# Nanobody mutations against a SnoaL-like domain-containing protein

Target, a SnoaL-like domain-containing protein: MRKGLILFGLAMLPATALGAVEPAVHADQREGTMENSTEHNIAVVKQMIAAWEERDADAIAEMFTEDGVLHSVMIDPIKGREAIRPRMAFLVDNASEMKLNVRNWAVTGNTVFIEREDEFVFKGHAGKVPVVGVLVIEGDKVAEWREYYDRAELLEAMGVEGDF

Starting nanobody, numbered sequentially along its chain: QVQLQESGGGLVQPGGSLRLSCAASGFIFSSLAMNWVRQAPEKGLEWVSAISPGGDRTYYKDSVKGRFTVSRDNAKNTLYLQMNSLKPEDAAQYYCAKEISSPWLFVYYRGQGTQVTVSS

Folding the sequences together gives this model.
Amino acid sequence: MRKGLILFGLAMLPATALGAVEPAVHADQREGTMENSTEHNIAVVKQMIAAWEERDADAIAEMFTEDGVLHSVMIDPIKGREAIRPRMAFLVDNASEMKLNVRNWAVTGNTVFIEREDEFVFKGHAGKVPVVGVLVIEGDKVAEWREYYDRAELLEAMGVEGDF
Amino acid sequence: QVQLQESGGGLVQPGGSLRLSCAASGFIFSSLAMNWVRQAPEKGLEWVSAISPGGDRTYYKDSVKGRFTVSRDNAKNTLYLQMNSLKPEDAAQYYCAKEISSPWLFVYYRGQGTQVTVSS
Repeated sequence: MRKGLILFGLAMLPATALGAVEPAVHADQREGTMENSTEHNIAVVKQMIAAWEERDADAIAEMFTEDGVLHSVMIDPIKGREAIRPRMAFLVDNASEMKLNVRNWAVTGNTVFIEREDEFVFKGHAGKVPVVGVLVIEGDKVAEWREYYDRAELLEAMGVEGDF
Repeated sequence: QVQLQESGGGLVQPGGSLRLSCAASGFIFSSLAMNWVRQAPEKGLEWVSAISPGGDRTYYKDSVKGRFTVSRDNAKNTLYLQMNSLKPEDAAQYYCAKEISSPWLFVYYRGQGTQVTVSS
């Protein structure tokens, strides 16, 4: 049996150093009539998915903000629309099919979560990989796209040989 | 065995020019897109430029567009970067790079690099 009762935590420090103690707002929530609606943010992500399914590298790149980030979280991010563009061009040059089959959506503020299974043919190799994407929307564009997937599974599904 | 050997770095004044070269061997050079990447001290690897396998499409980081020109000679298995109007912020170790896996994985095989130093 664990003796996991932790009775400290409270520290019991009185808030007494000052005569007037105001609850500090440590994390300021942005006031924001500037937040997009849930429906708008979903529409932006659907437009991005459509650009991917059309294998249109320029359309994909243009859906990012100028300083947008595409990040498979196990590797270094690709920072900037113009760094993303050639990577997308190379992908679509070697892909003949691409489907992003979203299973579940969730939205909190301007952040959209998509759980999906991608189906593709890459360099003649048909594959499927489960992916969770987290997309941060700014206006009509994607500011950050984080991708969570098993790297070894993706490489196998793409028919990529050789380790690094 | 894959080898990439960068050369042509050196010390230049702001506004100066350098031409980098990268000799490639151990793979079918003409079948792959190639990249230039750079790293300043205590910074991450920064993408600079890319060129398609045939050399007909080129791509640049915004801060170097108009100043840098990437090219390739597939008959000589050589990648080039012409750097004009150099700025202090361009100082870095420069690497030519080929992708090891897929565009989803931003992992490069790269050489030892060549140092570019820009000082007044």

All structures and binding effects described here are predicted by computation, and none has been measured.

1. What does Ala50Gly do in the nanobody's CDR2? The variant ranks far worse, so the starting design remains the parent sequence. Ala50 rests against the target's helical Pro86, whereas the glycine variant has no reliably predicted binding pose. Glycine removes the methyl group and loosens the backbone, and either change could unsettle this contact.

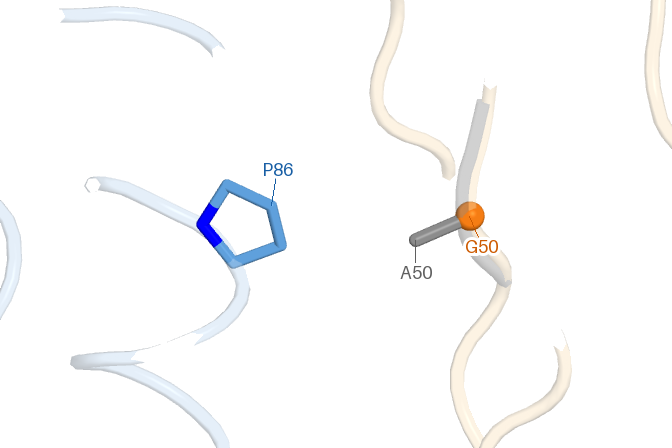
Ala50Gly laid onto the earlier pose beside target Pro86, with the old side chain in gray, the new residue in orange and the target in blue. Dashes in these pictures mark polar contacts in a single prediction; the text counts only contacts that most of the models share.

2. How does Phe106Leu fare in CDR3? It underperforms in silico by a wide margin and is dropped. Phe106 lies against the target's Ile78 and Arg87, but with leucine the nanobody cannot be placed with confidence. Leucine is also hydrophobic, which suggests that the size or flat face of the ring matters.

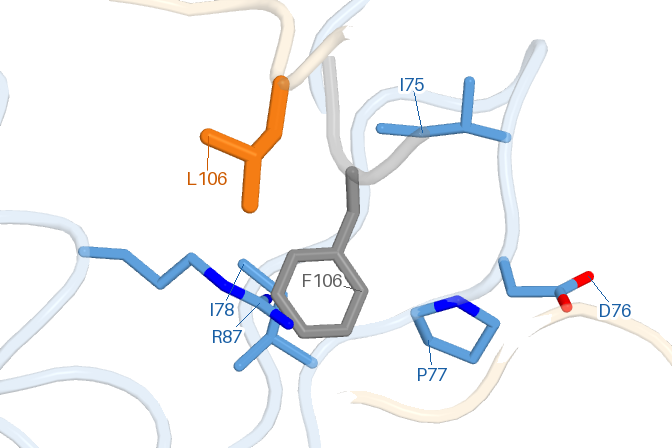
Phe106Leu near target Ile75, Ile78 and Arg87.

3. What follows from Ser101Ile, also in CDR3? Predicted affinity decreases sharply, and serine stays. Ser101 only grazes the target's Val160 and Phe164, and the isoleucine variant yields no dependable complex. A branched side chain may crowd the loop or alter its shape, though such light contacts do not explain the loss.

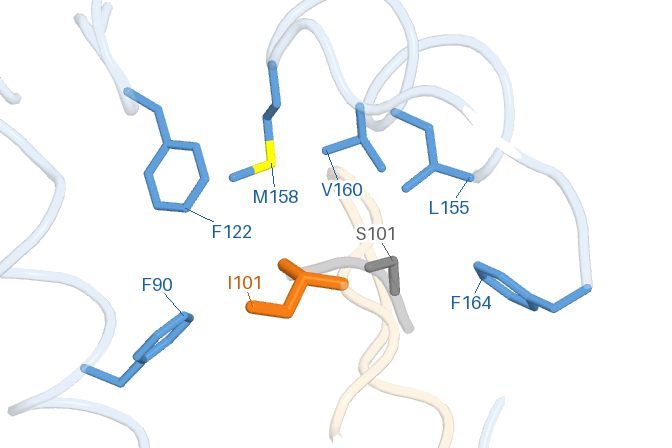
Ser101Ile laid onto the earlier pose, near target Phe90, Val160 and Phe164.

4. Does Phe106Thr in CDR3 change the ranking? The variant ranks far worse and is set aside. The ring that meets the target's Ile78 and Arg87 is gone, and the pose becomes uncertain. Small and partly polar, threonine probably cannot cover the isoleucine and the hydrocarbon stretch of the arginine.

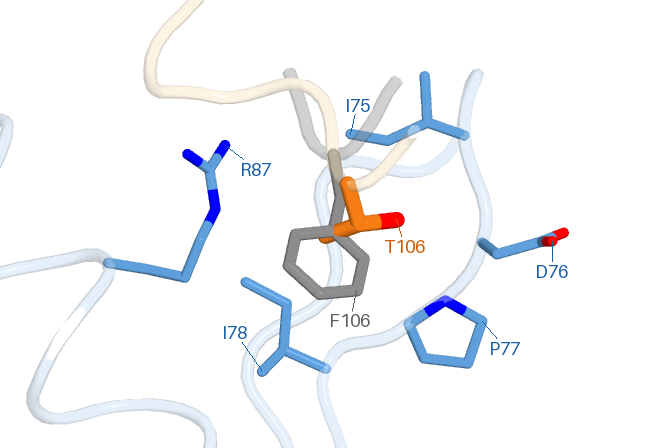
Phe106Thr beside target Pro77, Ile78 and Arg87.

5. What is the effect of Tyr108Trp in CDR3? It outperforms the parent sequence in silico and is carried forward. Tyr108 only brushes the target's helical Arg87, while tryptophan packs against it. The broader indole ring plausibly reaches more of the arginine, a side chain that often lies well along an aromatic face.

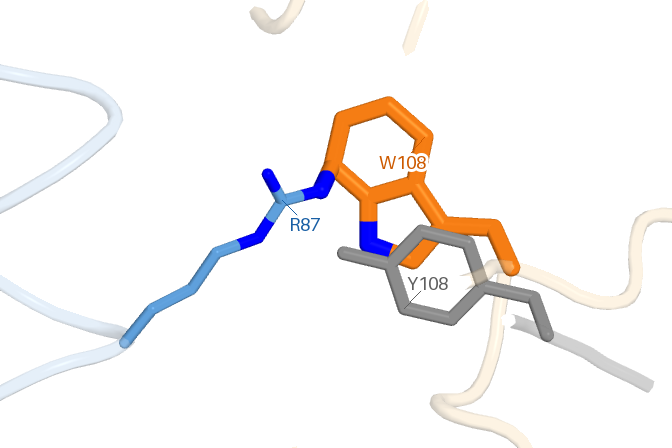
Tyr108Trp next to target Arg87.

6. How does the design respond to Pro103Met in CDR3? Its predicted affinity decreases steeply, and proline is kept. Pro103 contacts the target's Leu91 and Phe122, while methionine leaves the complex without a trustworthy pose. Methionine could suit such nonpolar neighbours, so the loss may reflect proline's compact shape and its restraint on the backbone.

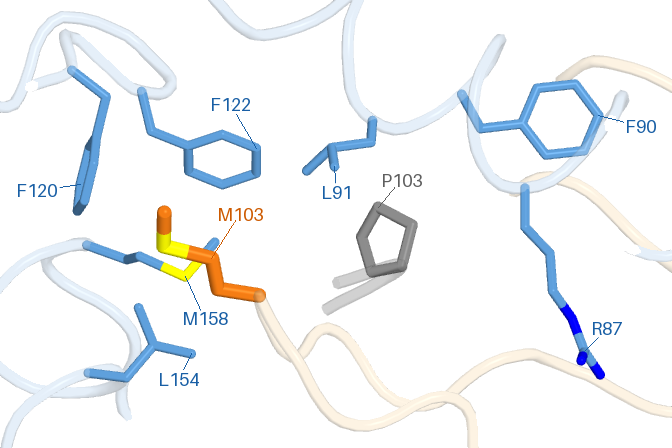
Pro103Met laid onto the earlier pose, among target Leu91, Phe120 and Phe122.

7. What about Pro103Lys at the same position? This mutation ranks far worse and is discarded. Where proline meets the target's Leu91 and Phe122, lysine finds no lasting partner. The nanobody shifts, and its Trp104 loses a contact with the target's Phe120. As with methionine, losing the rigid ring may disturb the loop, and a charge probably suits this nonpolar patch poorly.

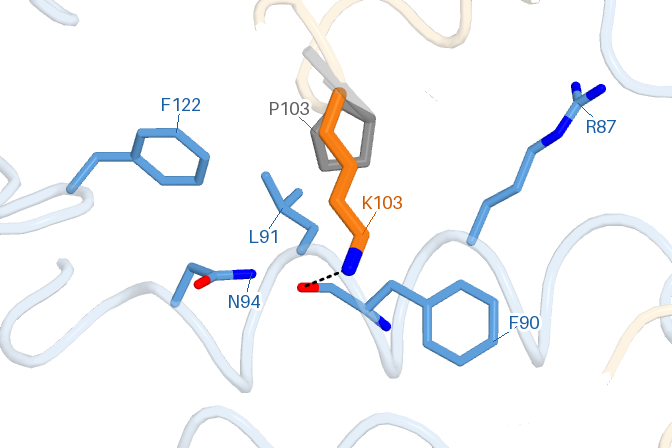
Pro103Lys with target Phe90, Leu91 and Phe122.

8. Where does Leu32Tyr in CDR1 rank? It ranks better and joins Tyr108Trp in the parent sequence. Neither leucine nor tyrosine touches the target consistently, so the contacts do not explain the gain. An indirect effect on the nanobody's loops is possible.

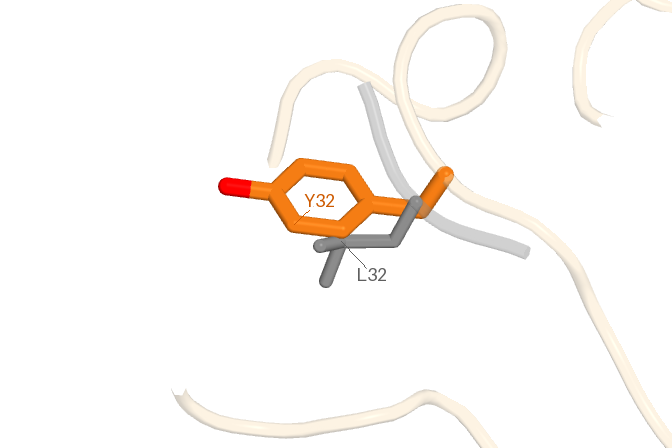
Leu32Tyr, with no target residue close enough to be drawn.

9. What happens with Leu105Asp in CDR3? The variant underperforms heavily in silico, so leucine remains. In the parent sequence, Leu105 sits against the target's Leu155 and Phe164, but with aspartate no convincing pose emerges. Burying a carboxylate there would likely cost it its surrounding water without supplying a polar partner.

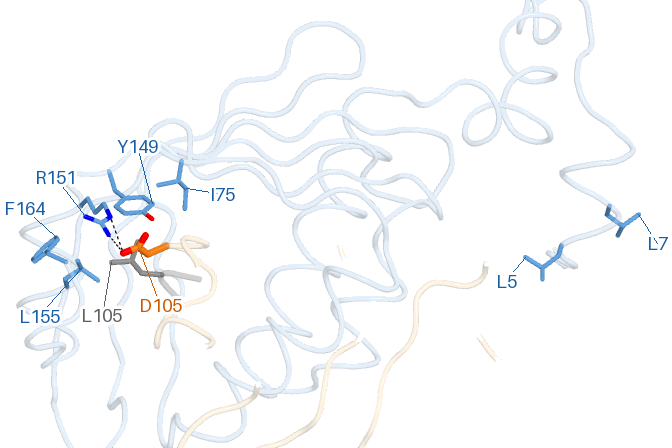
Leu105Asp near target Ile75, Arg151, Leu155 and Phe164.

10. How does Tyr59Ala in CDR2 compare with the parent sequence? It ranks far worse and is not kept. Tyr59 spans Arg85, Pro86 and Phe90 on a target helix, and the alanine variant has no reliable placement. A methyl group is presumably too short to bridge these residues.

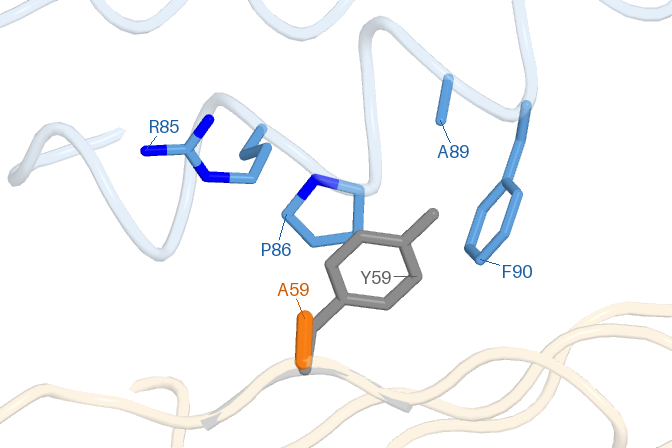
Tyr59Ala laid onto the earlier pose, beside target Arg85, Pro86 and Phe90.

11. What comes of Ala50Leu in CDR2? Predicted affinity decreases greatly, and alanine stays. Ala50 now touches both Pro86 and Phe90 of the target, while the leucine variant cannot be positioned with any certainty. Taken with the glycine trial, this suggests a snug space with room for a methyl group and little more.

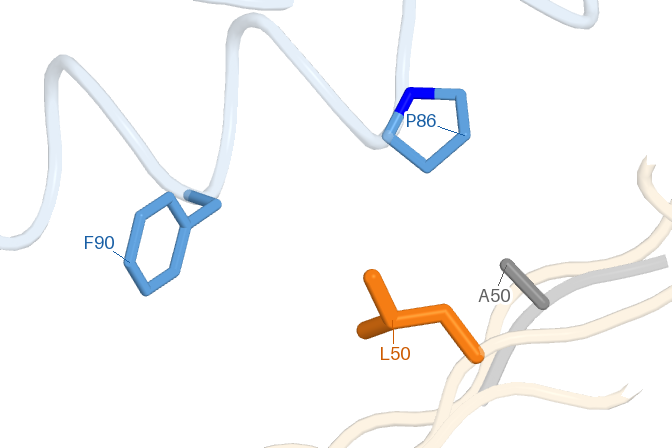
Ala50Leu beside target Pro86 and Phe90.

12. Does Tyr59Val in CDR2 alter predicted affinity? Predicted affinity decreases by a large amount, leaving the parent sequence as it is. Tyrosine's packing along the target's Arg85, Pro86 and Phe90 gives way to an uncertain pose. Valine offers more nonpolar bulk than alanine, but it seems to lack the reach and flat surface of the ring.

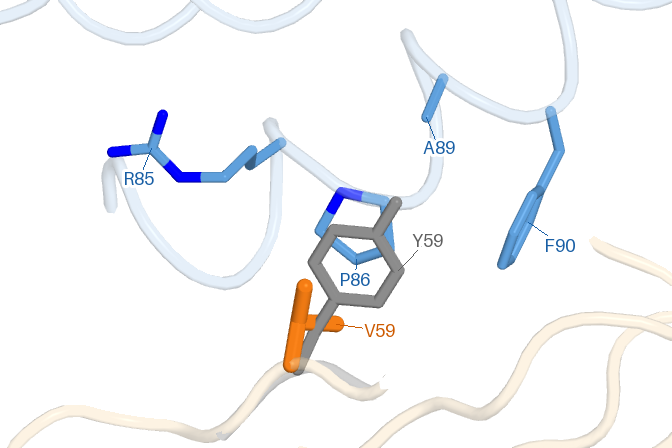
Tyr59Val laid onto the earlier pose, near target Arg85, Pro86 and Phe90.

13. How does Trp104Phe perform in CDR3? It underperforms in silico, and tryptophan is retained. In the model of this parent sequence, Trp104 leans on the target's Leu154. Phenylalanine keeps that contact and adds the target's Trp52 and Leu91, so the contacts alone do not account for the decline. The smaller ring may fill the space less well, and it lacks the indole's hydrogen bond donor.

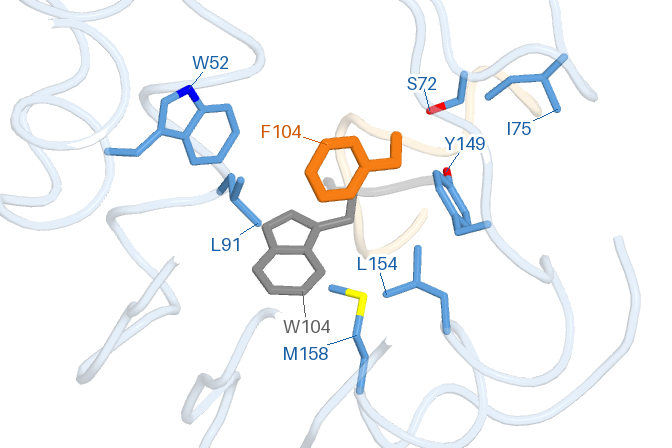
Trp104Phe among target Trp52, Leu91 and Leu154.

14. What does Ser102Leu do in CDR3? Predicted affinity increases, and the mutation enters the parent sequence alongside Leu32Tyr and Tyr108Trp. Serine contacts the target's Met158, while leucine keeps that partner and also reaches the target's Phe122 and Phe164. Replacing a small polar group with a larger hydrocarbon probably buries more of this hydrophobic patch.

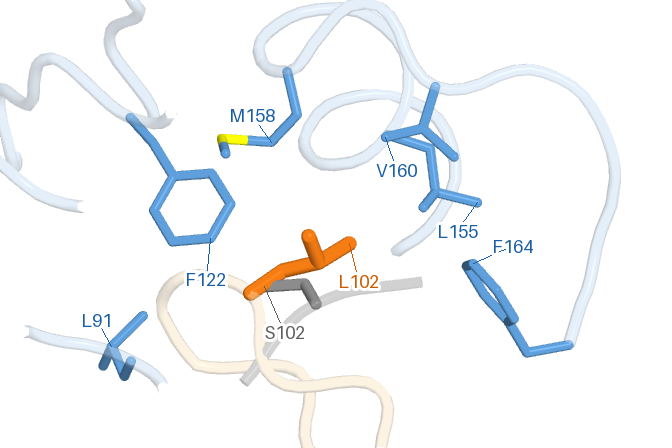
Ser102Leu with the old binder laid onto the new pose, near target Phe122, Met158 and Phe164.

15. Where does Phe106Ser in CDR3 leave the design? The variant ranks far worse and is dropped. Phe106 now nestles among the target's Ile78, Arg87, Met88 and Leu91, whereas serine gives no credible pose. With leucine and threonine also faring poorly, a large aromatic side chain appears to be what this site favors.

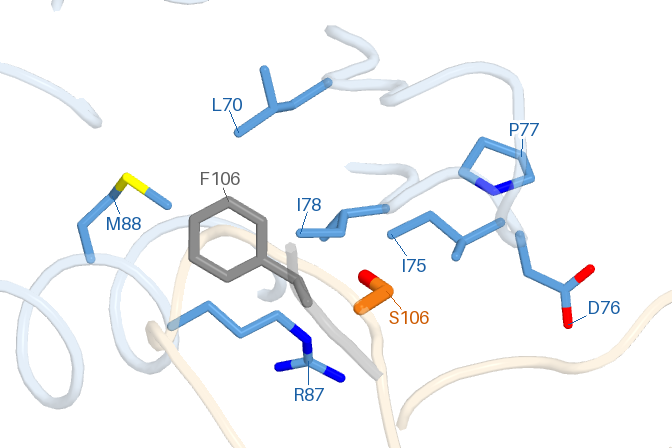
Phe106Ser laid onto the earlier pose, beside target Ile78, Arg87 and Met88.

16. What is the result of Ala50Tyr in CDR2? It underperforms severely in silico, so alanine is kept. Alanine fits against the target's Pro86 and Phe90, but with tyrosine the arrangement of the complex is unresolved. The ring probably crowds the target helix, in keeping with a space that leucine overfills and glycine leaves empty.

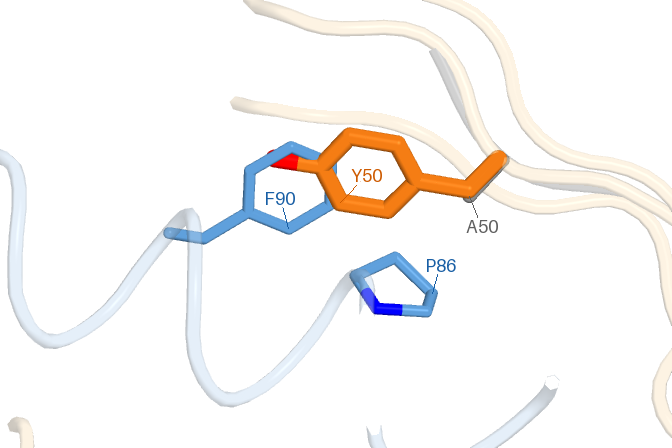
Ala50Tyr laid onto the earlier pose, next to target Pro86 and Phe90.

17. How does Trp104Gly in CDR3 affect the design? Predicted affinity decreases drastically, and tryptophan stays. In the current parent sequence, Trp104 is modelled against the target's Trp52, Leu100, Arg116, Trp145, Glu147 and Tyr149. It also forms a hydrogen bond to the target's Asp118 and backbone hydrogen bonds with its Ser72 and Tyr149. Glycine retains only the bond to Ser72. The pose shifts, and the nanobody's Ser101, Leu102 and Pro103 lose contact with the target's Leu91, Phe164 and Phe120, respectively. The indole therefore seems to anchor the surrounding loop.

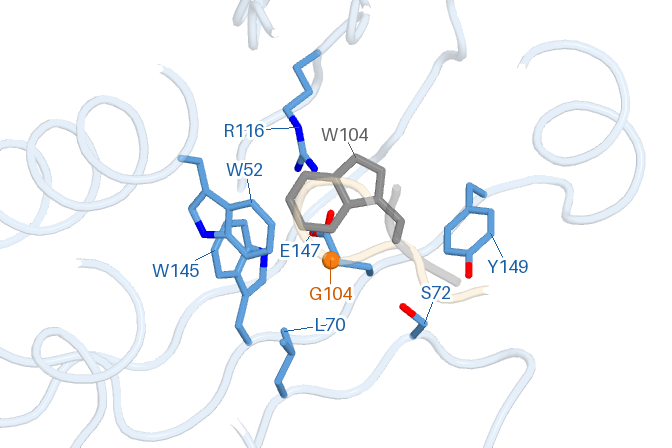
Trp104Gly among target Trp52, Ser72, Arg116, Trp145 and Tyr149.

18. How does Ser101Phe fare in CDR3? It ranks worse and is not carried forward. Ser101 now lies against the target's Phe90 and Leu91, and phenylalanine keeps Phe90 but trades Leu91 for Phe122. The nanobody's Leu102 loses its own contact with that Phe122, while its Trp104 gains the target's Leu154 but loses Arg116 and Trp145. Bulk at position 101 may displace neighbouring side chains, which would also fit the isoleucine result.

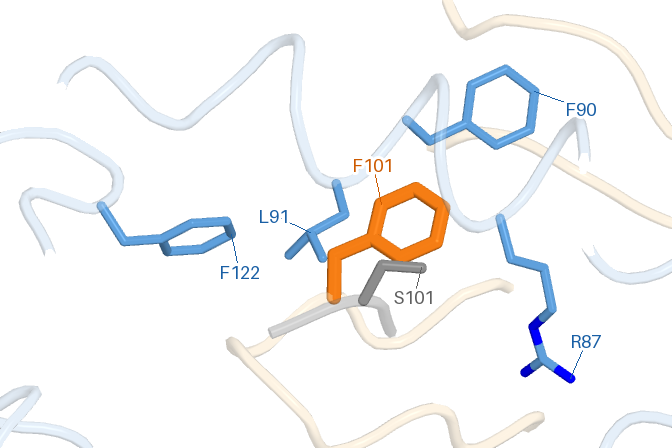
Ser101Phe near target Phe90, Leu91 and Phe122.

The best design in the series combines Leu32Tyr, Ser102Leu and Tyr108Trp. It ranks far better than the starting nanobody, and its interface is predicted with confidence.

Final sequence: QVQLQESGGGLVQPGGSLRLSCAASGFIFSSYAMNWVRQAPEKGLEWVSAISPGGDRTYYKDSVKGRFTVSRDNAKNTLYLQMNSLKPEDAAQYYCAKEISLPWLFVWYRGQGTQVTVSS

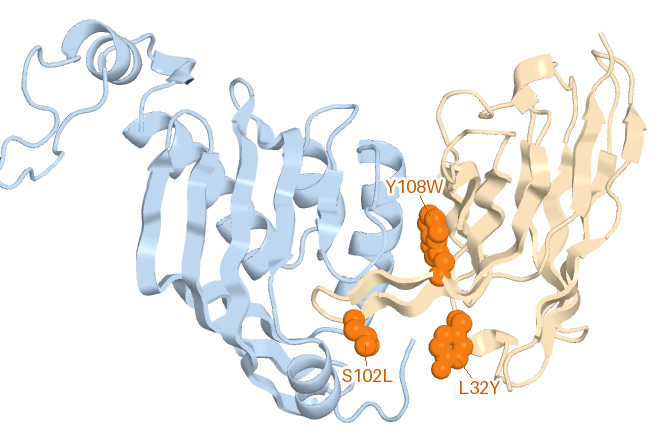
The whole final complex, with the target in pale blue, the nanobody in pale orange and the side chains that differ from the start as orange spheres.

Against this target, the predictions favor a largely hydrophobic CDR3. Its apparent anchor is tryptophan at 104, which combines broad packing with hydrogen bonds, next to a rigid proline at 103. Leucines at 102 and 105 suit the nonpolar surface around the target's Phe164, while phenylalanine at 106 and tryptophan at 108 bring aromatic rings against the target's Arg87. In CDR1, tyrosine is preferred to leucine at 32, for reasons the contacts do not reveal.

Along the target helix bearing Pro86 and Phe90, the predictions favor a small alanine at nanobody position 50 and a broad tyrosine ring at 59. The nanobody's Ala33 and Trp47 also pack in this region, and its Arg57 forms a salt bridge with the target's Asp93, though no trial tests these positions.

The changes to avoid, by the same predictions, are bulky side chains at 50 or 101, glycine at 50, replacement of Pro103, a negative charge at 105, and smaller side chains in place of the aromatic residues at 59, 104 and 106.